The target is a DUF7587 domain-containing protein from Aspergillus.

Target sequence: MLNSQGSLVRFRNTQSQRQLFAKLPQLPRQFFRCQHDGSFTSFGPREGFESGGHCDTSLSYWLNRGNILEHIDWDRRPLEPLPFISVFDNEDDVYDLAGHHQDLRRSGIIIAKINTSTLERAFLQINFEDRTVQLPVWTNNECATFISTDALREHLEVPEWIGQRSEWFALDYIPASMIERAVQVVIL

Starting minibinder sequence: PPFSDPRNDHFTAILLRLAVEQLEKARAAGEPRSVRLFVWGADPGEITLDLEEAREFLAEVEARIAQ

Computed backbone of the complex, before any changes:
């Protein structure tokens, strides 16, 4: 069983903690997600979004540069579902994704709006290439955890050109309580 | 009634426009189909629409957005 949930470090508003957030984007008021029936992430009205790659290993295994690049590199096909759920800070990116899925004839397209009002600043303390990193995250009392791609670039050495600036990741799941609105269309 | 919450209208319009395109192609191919629309949130709901109903509903939603 993964113990990295016990590695959460509270935000205590110290100067050093504020500096870890200083170059990162502000938390958007909503996140937006688009997926389809073929996505590794499942959706249910009572469950919310659940990644297909629930991790039995440490977060340090999953939060490394290789696995992150596998998830956000459009040209890669990961060999197994990853515990990352992509969300965006704006609607236009998910409208574009919905059109892209339609062009590829994918079915069961969902667009969802995710409320962020319960999220608070925190840190995940992880081991990254033999050093301890305090990775800035946003989390709530349901253990929903969101990481900006700018935090990955700043703290985990992800190259500047990989991924979209508007993209964030939820780890493992997004609880149904955070899903403000969702619409799905299915052709019968 | 479901689908009355205008806060869903942008998502509904995008997905329904894409579905209407598919229904039009299916009818032209001689295999008419329907769309099922699901909404989650404050007023959750489910509705099934044939092509004419989907066009009519899309027009209604787009008119609400334009206001």
């Amino acid at each position: 069983m993964l113990n990295s949930q016990g590695s959460l470090v509270r935000f205590r508003n110290t100067q050093s903690q504020r500096q870890l957030f200083a170059k990162l984007p502000q938390l958007p008021r909503q996140f937006f997600r688009c997926q389809h029936d073929g996505s590794f992430t499942s959706f249910g009205p009572r469950e919310g979004f659940e990644s297909g790659g629930h991790c039995d290993t440490s977060l340090s295994y999953w939060l490394n540069r290789g696995n992150i690049l596998e998830h956000i590199d459009w040209d890669r096909r990961p060999l197994e579902p990853l515990p990352f759920i992509s969300v965006f800070d704006n609607e236009d990116d998910v409208y574009d994704l919905a059109g892209h899925h339609q062009d590829l004839r994918r079915s069961g397209i969902i667009i969802a709006k995710i409320n962020t009002s319960t999220l608070e600043r925190a840190f995940l303390q992880i081991n990254f290439e033999d050093r301890t990193v305090q990775l800035p995250v946003w989390t709530n009392n349901e253990c929903a955890t969101f990481i900006s791609t700018d935090a990955l670039r700043e703290h985990l050495e992800v190259p500047e050109w990989i991924g979209q600036r508007s993209e964030w990741f939820a780890l493992d799941y997004i609880p149904a309580s955070m899903i403000e609105r969702a619409v799905q269309v299915v052709i019968l | 009634p479901p689908f009355s919450d205008p806060r869903n209208d942008h998502f509904t319009a995008i997905l329904l426009r894409l579905a209407v395109e598919q229904l039009e192609k299916a009818r032209a191919a001689g295999e008419p189909r329907s769309v099922r629309l699901f909404v989650w949130g404050a007023d959750p709901g489910e509705i099934t629409l044939d092509l004419e109903e989907a066009r009519e509903f899309l027009a209604e939603v787009e008119a609400r957005i334009a206001q």

All structures and effects on binding described here are computed, not measured.

## Candidate 1: L23F

The L23F candidate underperforms the starting design in silico by a wide margin. Leu23, in the binder's first helix, rests against the target's Ile187. With phenylalanine there, the complex cannot be modelled reliably, so there are no new contacts to compare. One possibility is that the rigid ring is too bulky for the space leucine fills. The starting design remains the reference, the best design so far.

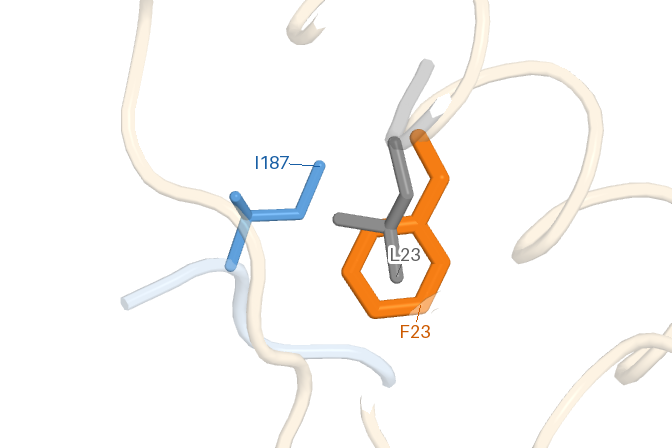
L23F beside target Ile187, with the old side chain in gray, the new one in orange and the target in blue. The close-ups each come from a single predicted structure, whose polar contacts are dashed; only those that persist from model to model count as bonds in the text.

## Candidate 2: R7W

R7W leaves predicted binding essentially unchanged. The binder's loop residue Arg7 touches the target's Arg181 and hydrogen-bonds to it through the backbone, bringing like charges close. Tryptophan loses that bond but lies against target Lys113 and Arg181, while binder Asp5 gains a salt bridge to Arg181. The more favorable electrostatics may simply offset what is lost. Arg7 stays.

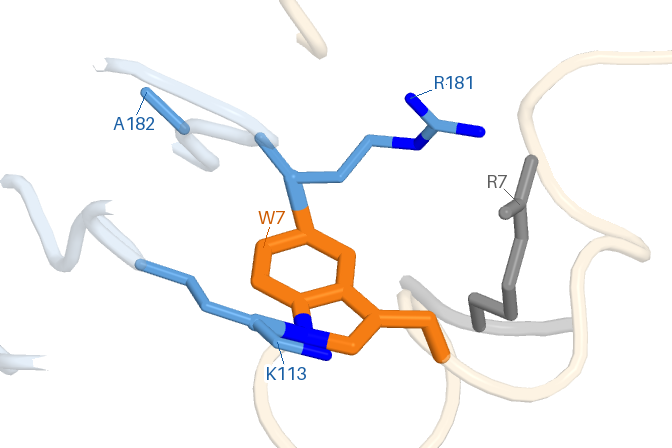
R7W with target Lys113, Arg181 and Ala182.

## Candidate 3: F38T

With F38T, predicted binding is improved. Phe38, in the binder's first strand, pairs backbone to backbone with the target's Gln184 and lays its ring over Gln184 and Val186. Threonine keeps only the pairing. Elsewhere contacts shift both ways: binder Asn8, for example, gains a hydrogen bond to target Lys113, while binder Phe11 leaves target Tyr95.

Threonine is branched at its beta carbon and favors extended backbones, so it may support the paired strand better. This candidate becomes the reference.

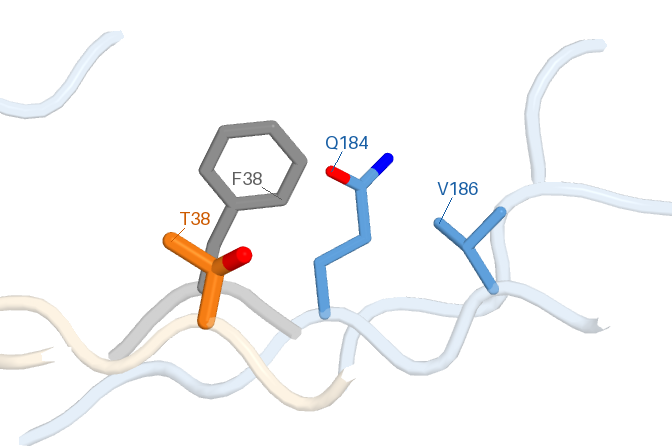
F38T with target Gln184 and Val186.

## Candidate 4: S34E

S34E performs on a par with the reference in silico. Ser34, in the same binder strand, forms a main-chain hydrogen bond with the target's Leu188, and glutamate does likewise. A bond between backbone atoms needs no particular side chain, which probably explains the tolerance. The mutation is not kept.

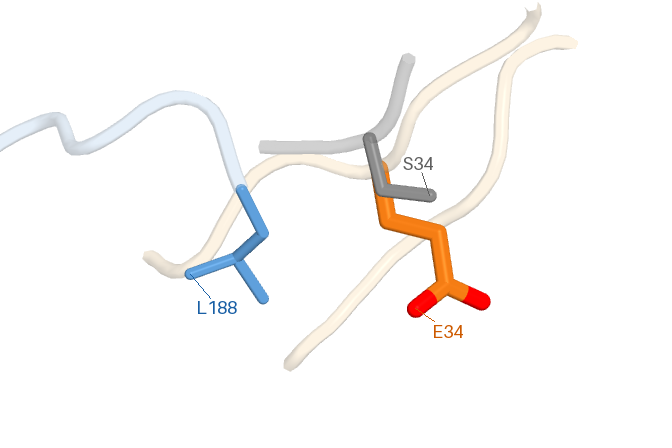
S34E with target Leu188.

## Candidate 5: R33Y

The R33Y candidate is expected to be a weaker binder than the reference. From the loop just before the binder's strand, Arg33 lies along the target's Ile187 and Leu188 and hydrogen-bonds to the Leu188 backbone. Tyrosine only grazes Leu188. A stiff ring seems a poor substitute for a long, flexible side chain with a hydrogen-bonding tip, and Arg33 is retained.

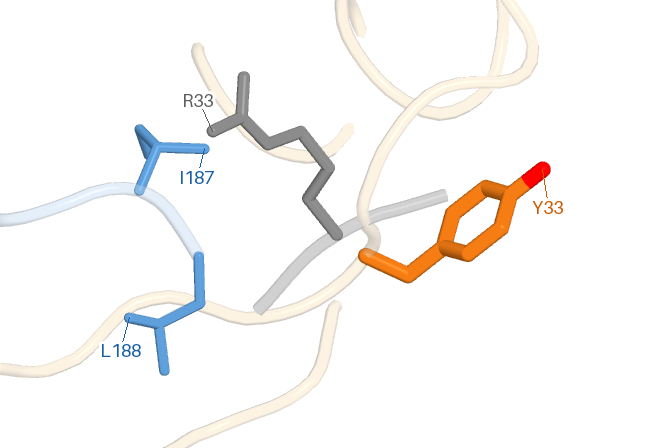
R33Y with target Ile187 and Leu188.

## Candidate 6: L37E

Predicted binding holds steady with L37E. Leu37, in the binder's strand, contacts the target's Val185, and glutamate reaches both Val183 and Val185. Meanwhile binder Phe11 gains contact with target Arg181, and binder Gln22 parts from target Ile187. Although glutamate is charged, its methylene groups may stand in for leucine against the valines. The reference keeps Leu37.

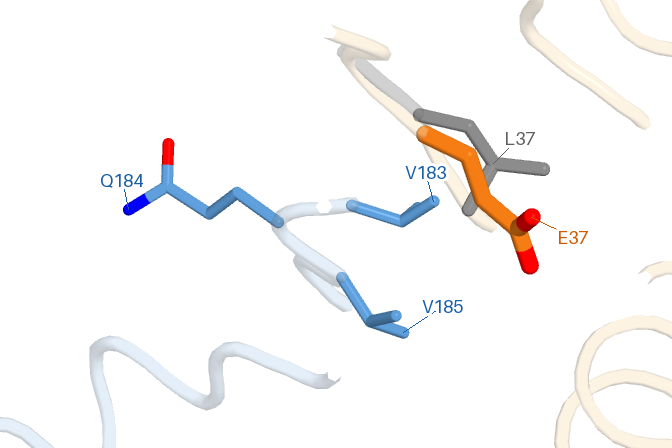
L37E with target Val183, Gln184 and Val185.

## Candidate 7: I14R

I14R outperforms the reference in silico. Ile14, on the binder's first helix, sits against the target's helical residues Glu91 and Tyr95. Arginine keeps the Tyr95 contact and adds a salt bridge to target Asp92. Nearby, binder Phe11 returns to Tyr95 and hydrogen-bonds to it through the backbone, although binder Asn8 loses its bond to target Lys113.

This acidic patch plausibly suits arginine better than a branched hydrophobic residue, but the comparison cannot separate gaining arginine from losing isoleucine. I14R joins F38T in the reference.

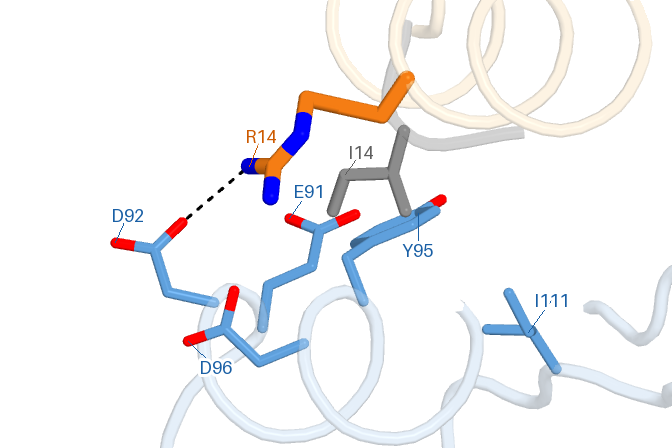
I14R with target Glu91, Asp92, Tyr95, Asp96 and Ile111.

## Candidate 8: L37I

L37I makes no appreciable difference to predicted binding. Where the binder's Leu37 sits against the target's Val185, isoleucine only brushes Val183 and Gln184. The looser fit has no evident cost, suggesting that this strand side chain contributes little. The reference stands.

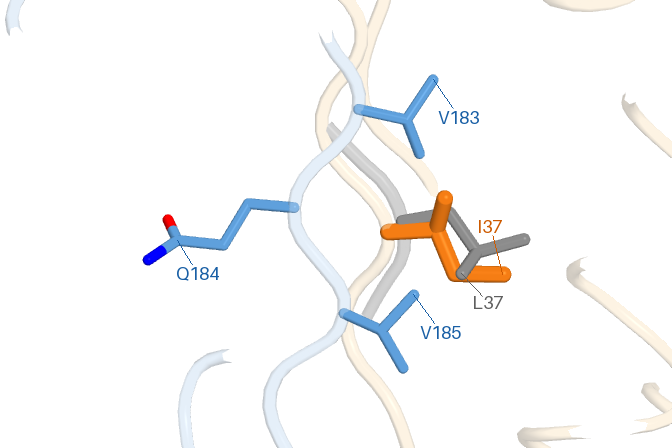
L37I with target Val183, Gln184 and Val185.

## Candidate 9: E21D

The E21D candidate is expected to bind about as well as the reference. Glu21, in the binder's first helix, makes only glancing contact with the target's Gln102. Aspartate has the same charge but is a methylene shorter, and it makes no lasting contact with the target. There was apparently little to lose, and Glu21 stays.

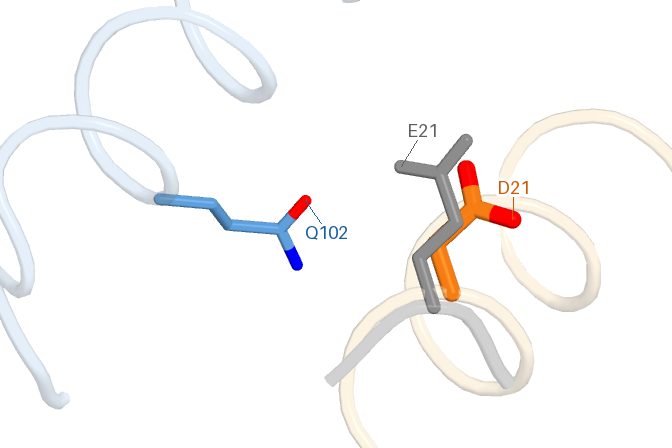
E21D with target Gln102.

## Candidate 10: R33F

Predicted binding is reduced by R33F. Phenylalanine in this binder loop preserves arginine's contact with the target's Ile187, but neither touches Leu188 nor bonds to its backbone. Gains elsewhere, including a salt bridge from binder Glu31 to target Arg105, do not make up the difference. As with tyrosine, a poorer hold on Leu188 is a likely cause. The mutation is dropped.

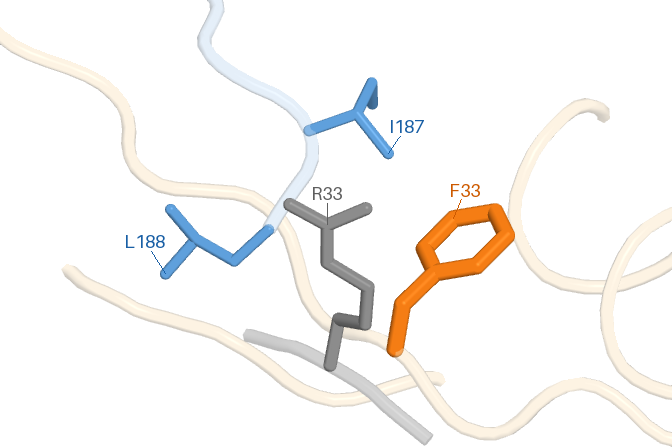
R33F with target Ile187 and Leu188.

## Candidate 11: N8W

N8W roughly matches the reference in silico. The binder's loop residue Asn8 touches the target's Arg181, whereas tryptophan spreads across Lys113, Glu180 and Arg181. At the same time, binder Phe11 loses its packing against target Tyr95. The changes may cancel, or covering flexible, charged side chains may be worth little. Asn8 remains.

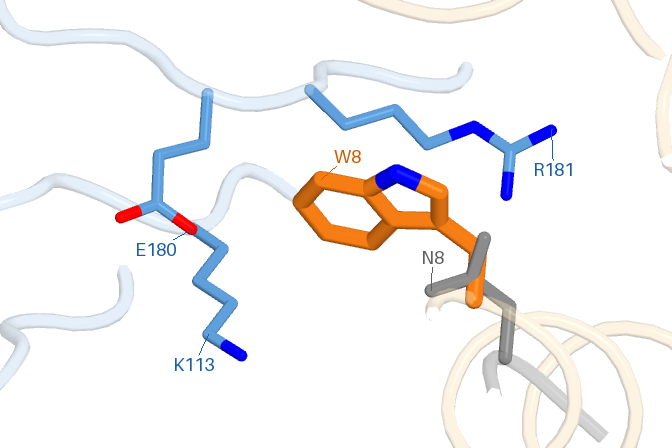
N8W with target Lys113, Glu180 and Arg181.

## Candidate 12: R14A

With R14A, predicted binding is about the same. Alanine on the binder's helix still touches the target's Tyr95 but cannot form the salt bridge to Asp92. Binder Leu15 regains contact with target Ile111, while binder Leu18 loses contact with Tyr95.

This tempers the reading of I14R: if alanine does as well as arginine, the salt bridge is unlikely to explain that gain alone. Removing isoleucine may matter more, perhaps because both replacements favor a helix more than it does. The reference retains Arg14.

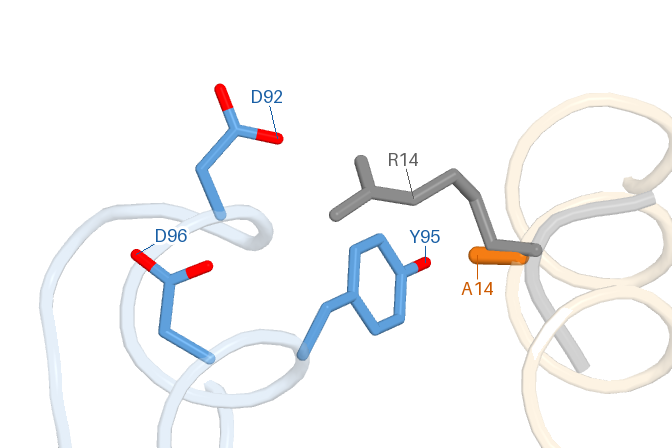
R14A with target Asp92, Tyr95 and Asp96.

## Candidate 13: N8Q

N8Q has no clear effect on predicted binding. The longer amide in the binder's loop keeps asparagine's contact with the target's Arg181 and adds hydrogen bonds to Lys113 and Glu180. Elsewhere, binder Asp43 gains a salt bridge to Arg181, but binder Phe11 and Leu18 part from target Val183 and Tyr95, respectively. Polar bonds compete with water and may add too little to outweigh the lost packing. The mutation is not adopted.

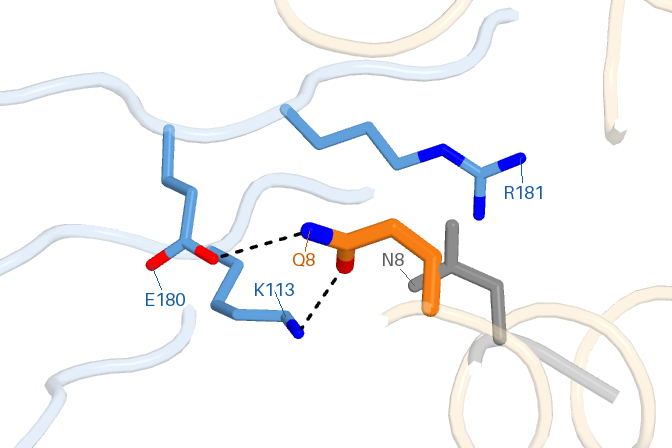
N8Q with target Lys113, Glu180 and Arg181.

## Candidate 14: L37M

In silico, L37M is level with the reference. Methionine trades leucine's contact with the target's Val185 for light touches along Val183, Gln184 and Val185. Leucine, glutamate, isoleucine and methionine thus all seem acceptable at this position of the binder's strand, and Leu37 stays.

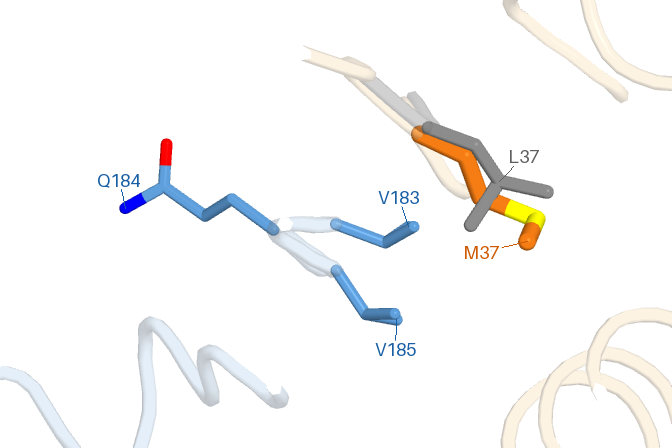
L37M with target Val183, Gln184 and Val185.

## Candidate 15: S34F

The S34F candidate is expected to be neither a stronger nor a weaker binder. Phenylalanine preserves the binder strand's backbone bond to the target's Leu188 and also leans against that residue. The added contact brings no evident benefit, which, together with S34E, suggests that the backbone is what counts here. Ser34 is kept.

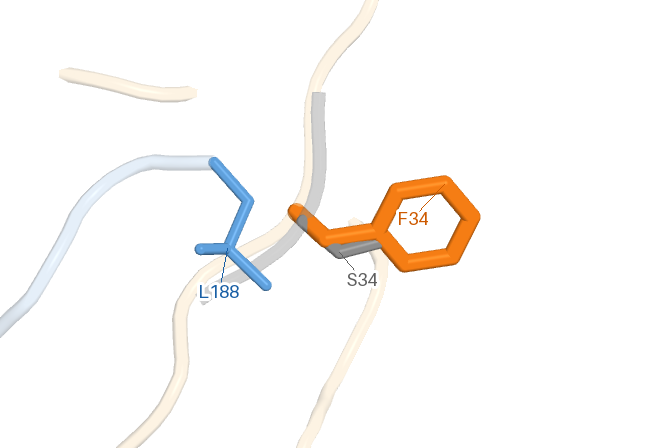
S34F with target Leu188.

## Candidate 16: R33I

R33I underperforms the reference in silico. Isoleucine in the binder's loop scarcely reaches the target's Leu188, losing both arginine's hydrogen bond to that backbone and its contact with Ile187. Since aromatic and aliphatic replacements alike fall short, the position appears to favor arginine's combination of reach and polarity. Arg33 stays in place.

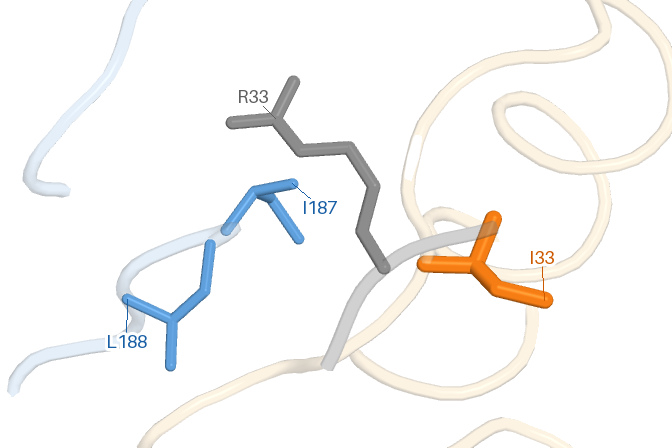
R33I with target Ile187 and Leu188.

## Candidate 17: L18Y

The L18Y candidate is expected to be a stronger binder than the reference. Leu18, on the binder's first helix, contacts the target's Tyr95, Ala98 and Gln102, and its backbone hydrogen-bonds to Gln102. Tyrosine gives up Gln102, keeps Tyr95 and Ala98, hydrogen-bonds to the Ala98 backbone and extends to target Val185. Binder Leu37 and Trp40 also gain contact with target Val183, although binder Phe11 leaves Tyr95.

The ring probably helps by spanning the space between the target's helix and strand while its hydroxyl finds a backbone partner. L18Y is carried into the reference.

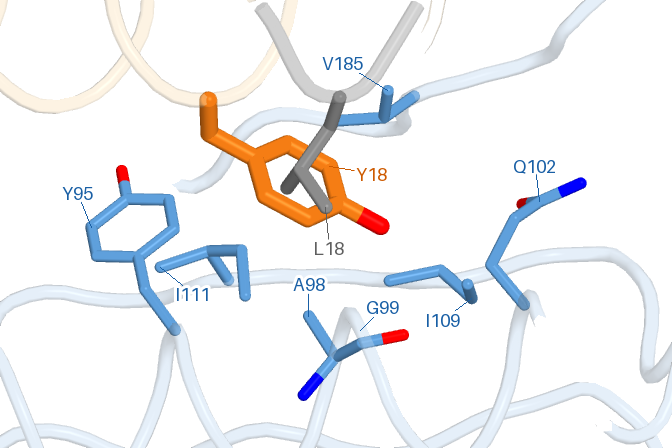
L18Y with target Tyr95, Ala98, Gly99, Gln102, Ile109, Ile111 and Val185.

## Candidate 18: K25L

K25L leaves predicted binding much as it is. Lys25, further along the binder's first helix, forms a salt bridge with the target's Asp103, whereas leucine finds no consistent partner on the target. The ion pair seems to contribute little, as is common for salt bridges exposed to water. Lys25 is retained.

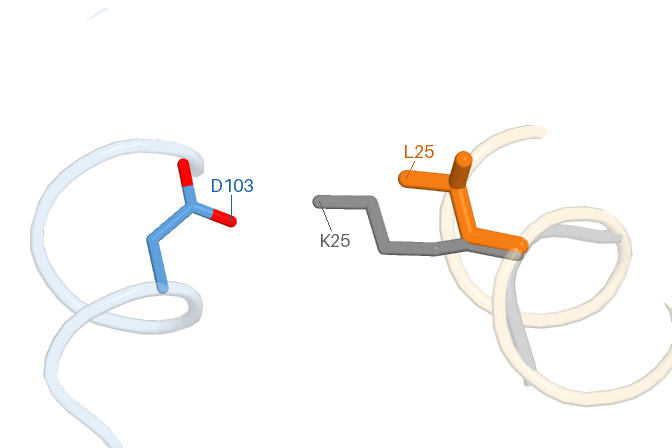
K25L with target Asp103.

## What the predictions favor

The best design in the series is candidate 17, which combines F38T, I14R and L18Y. It far outperforms the starting design in silico, and its interface is modelled with confidence.

Final sequence: PPFSDPRNDHFTARLLRYAVEQLEKARAAGEPRSVRLTVWGADPGEITLDLEEAREFLAEVEARIAQ

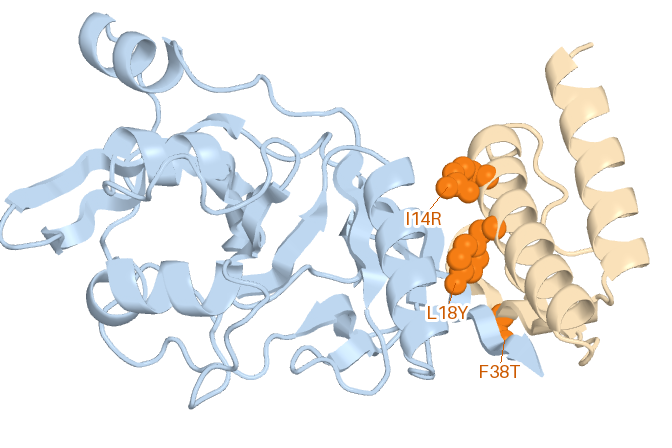
The final complex, with the target in pale blue, the binder in pale orange and the binder's Arg14, Tyr18 and Thr38 side chains as orange spheres.

The predictions favor a binder that pairs a strand with the target's terminal strand and lays a helix alongside. Binder positions 34, 36, 38 and 40 form backbone hydrogen bonds with target Leu188, Val186, Gln184 and Ala182, respectively. On this binder strand, threonine is preferred to phenylalanine at 38, while 34 and 37 accept varied side chains. Binder Trp40 reaches target Phe43 and Pro45, and binder Phe11 and Leu15 cover target Val183. These hydrophobic residues look central, though no mutation tests them.

On the binder's helix, position 18 favors tyrosine, which links target Ala98 and Val185. Position 14 does better with arginine than isoleucine, and alanine serves about as well as arginine. In the binder's loop, position 33 favors arginine against target Ile187 and Leu188, although its hydrogen bond to Leu188 is not seen in the final model.

The binder changes to avoid are phenylalanine at 23 and aromatic or branched hydrophobic residues at 33. Extra contacts from binder positions 7 and 8 bring no predicted gain, and the salt bridges from 14 and 25 each appear dispensable.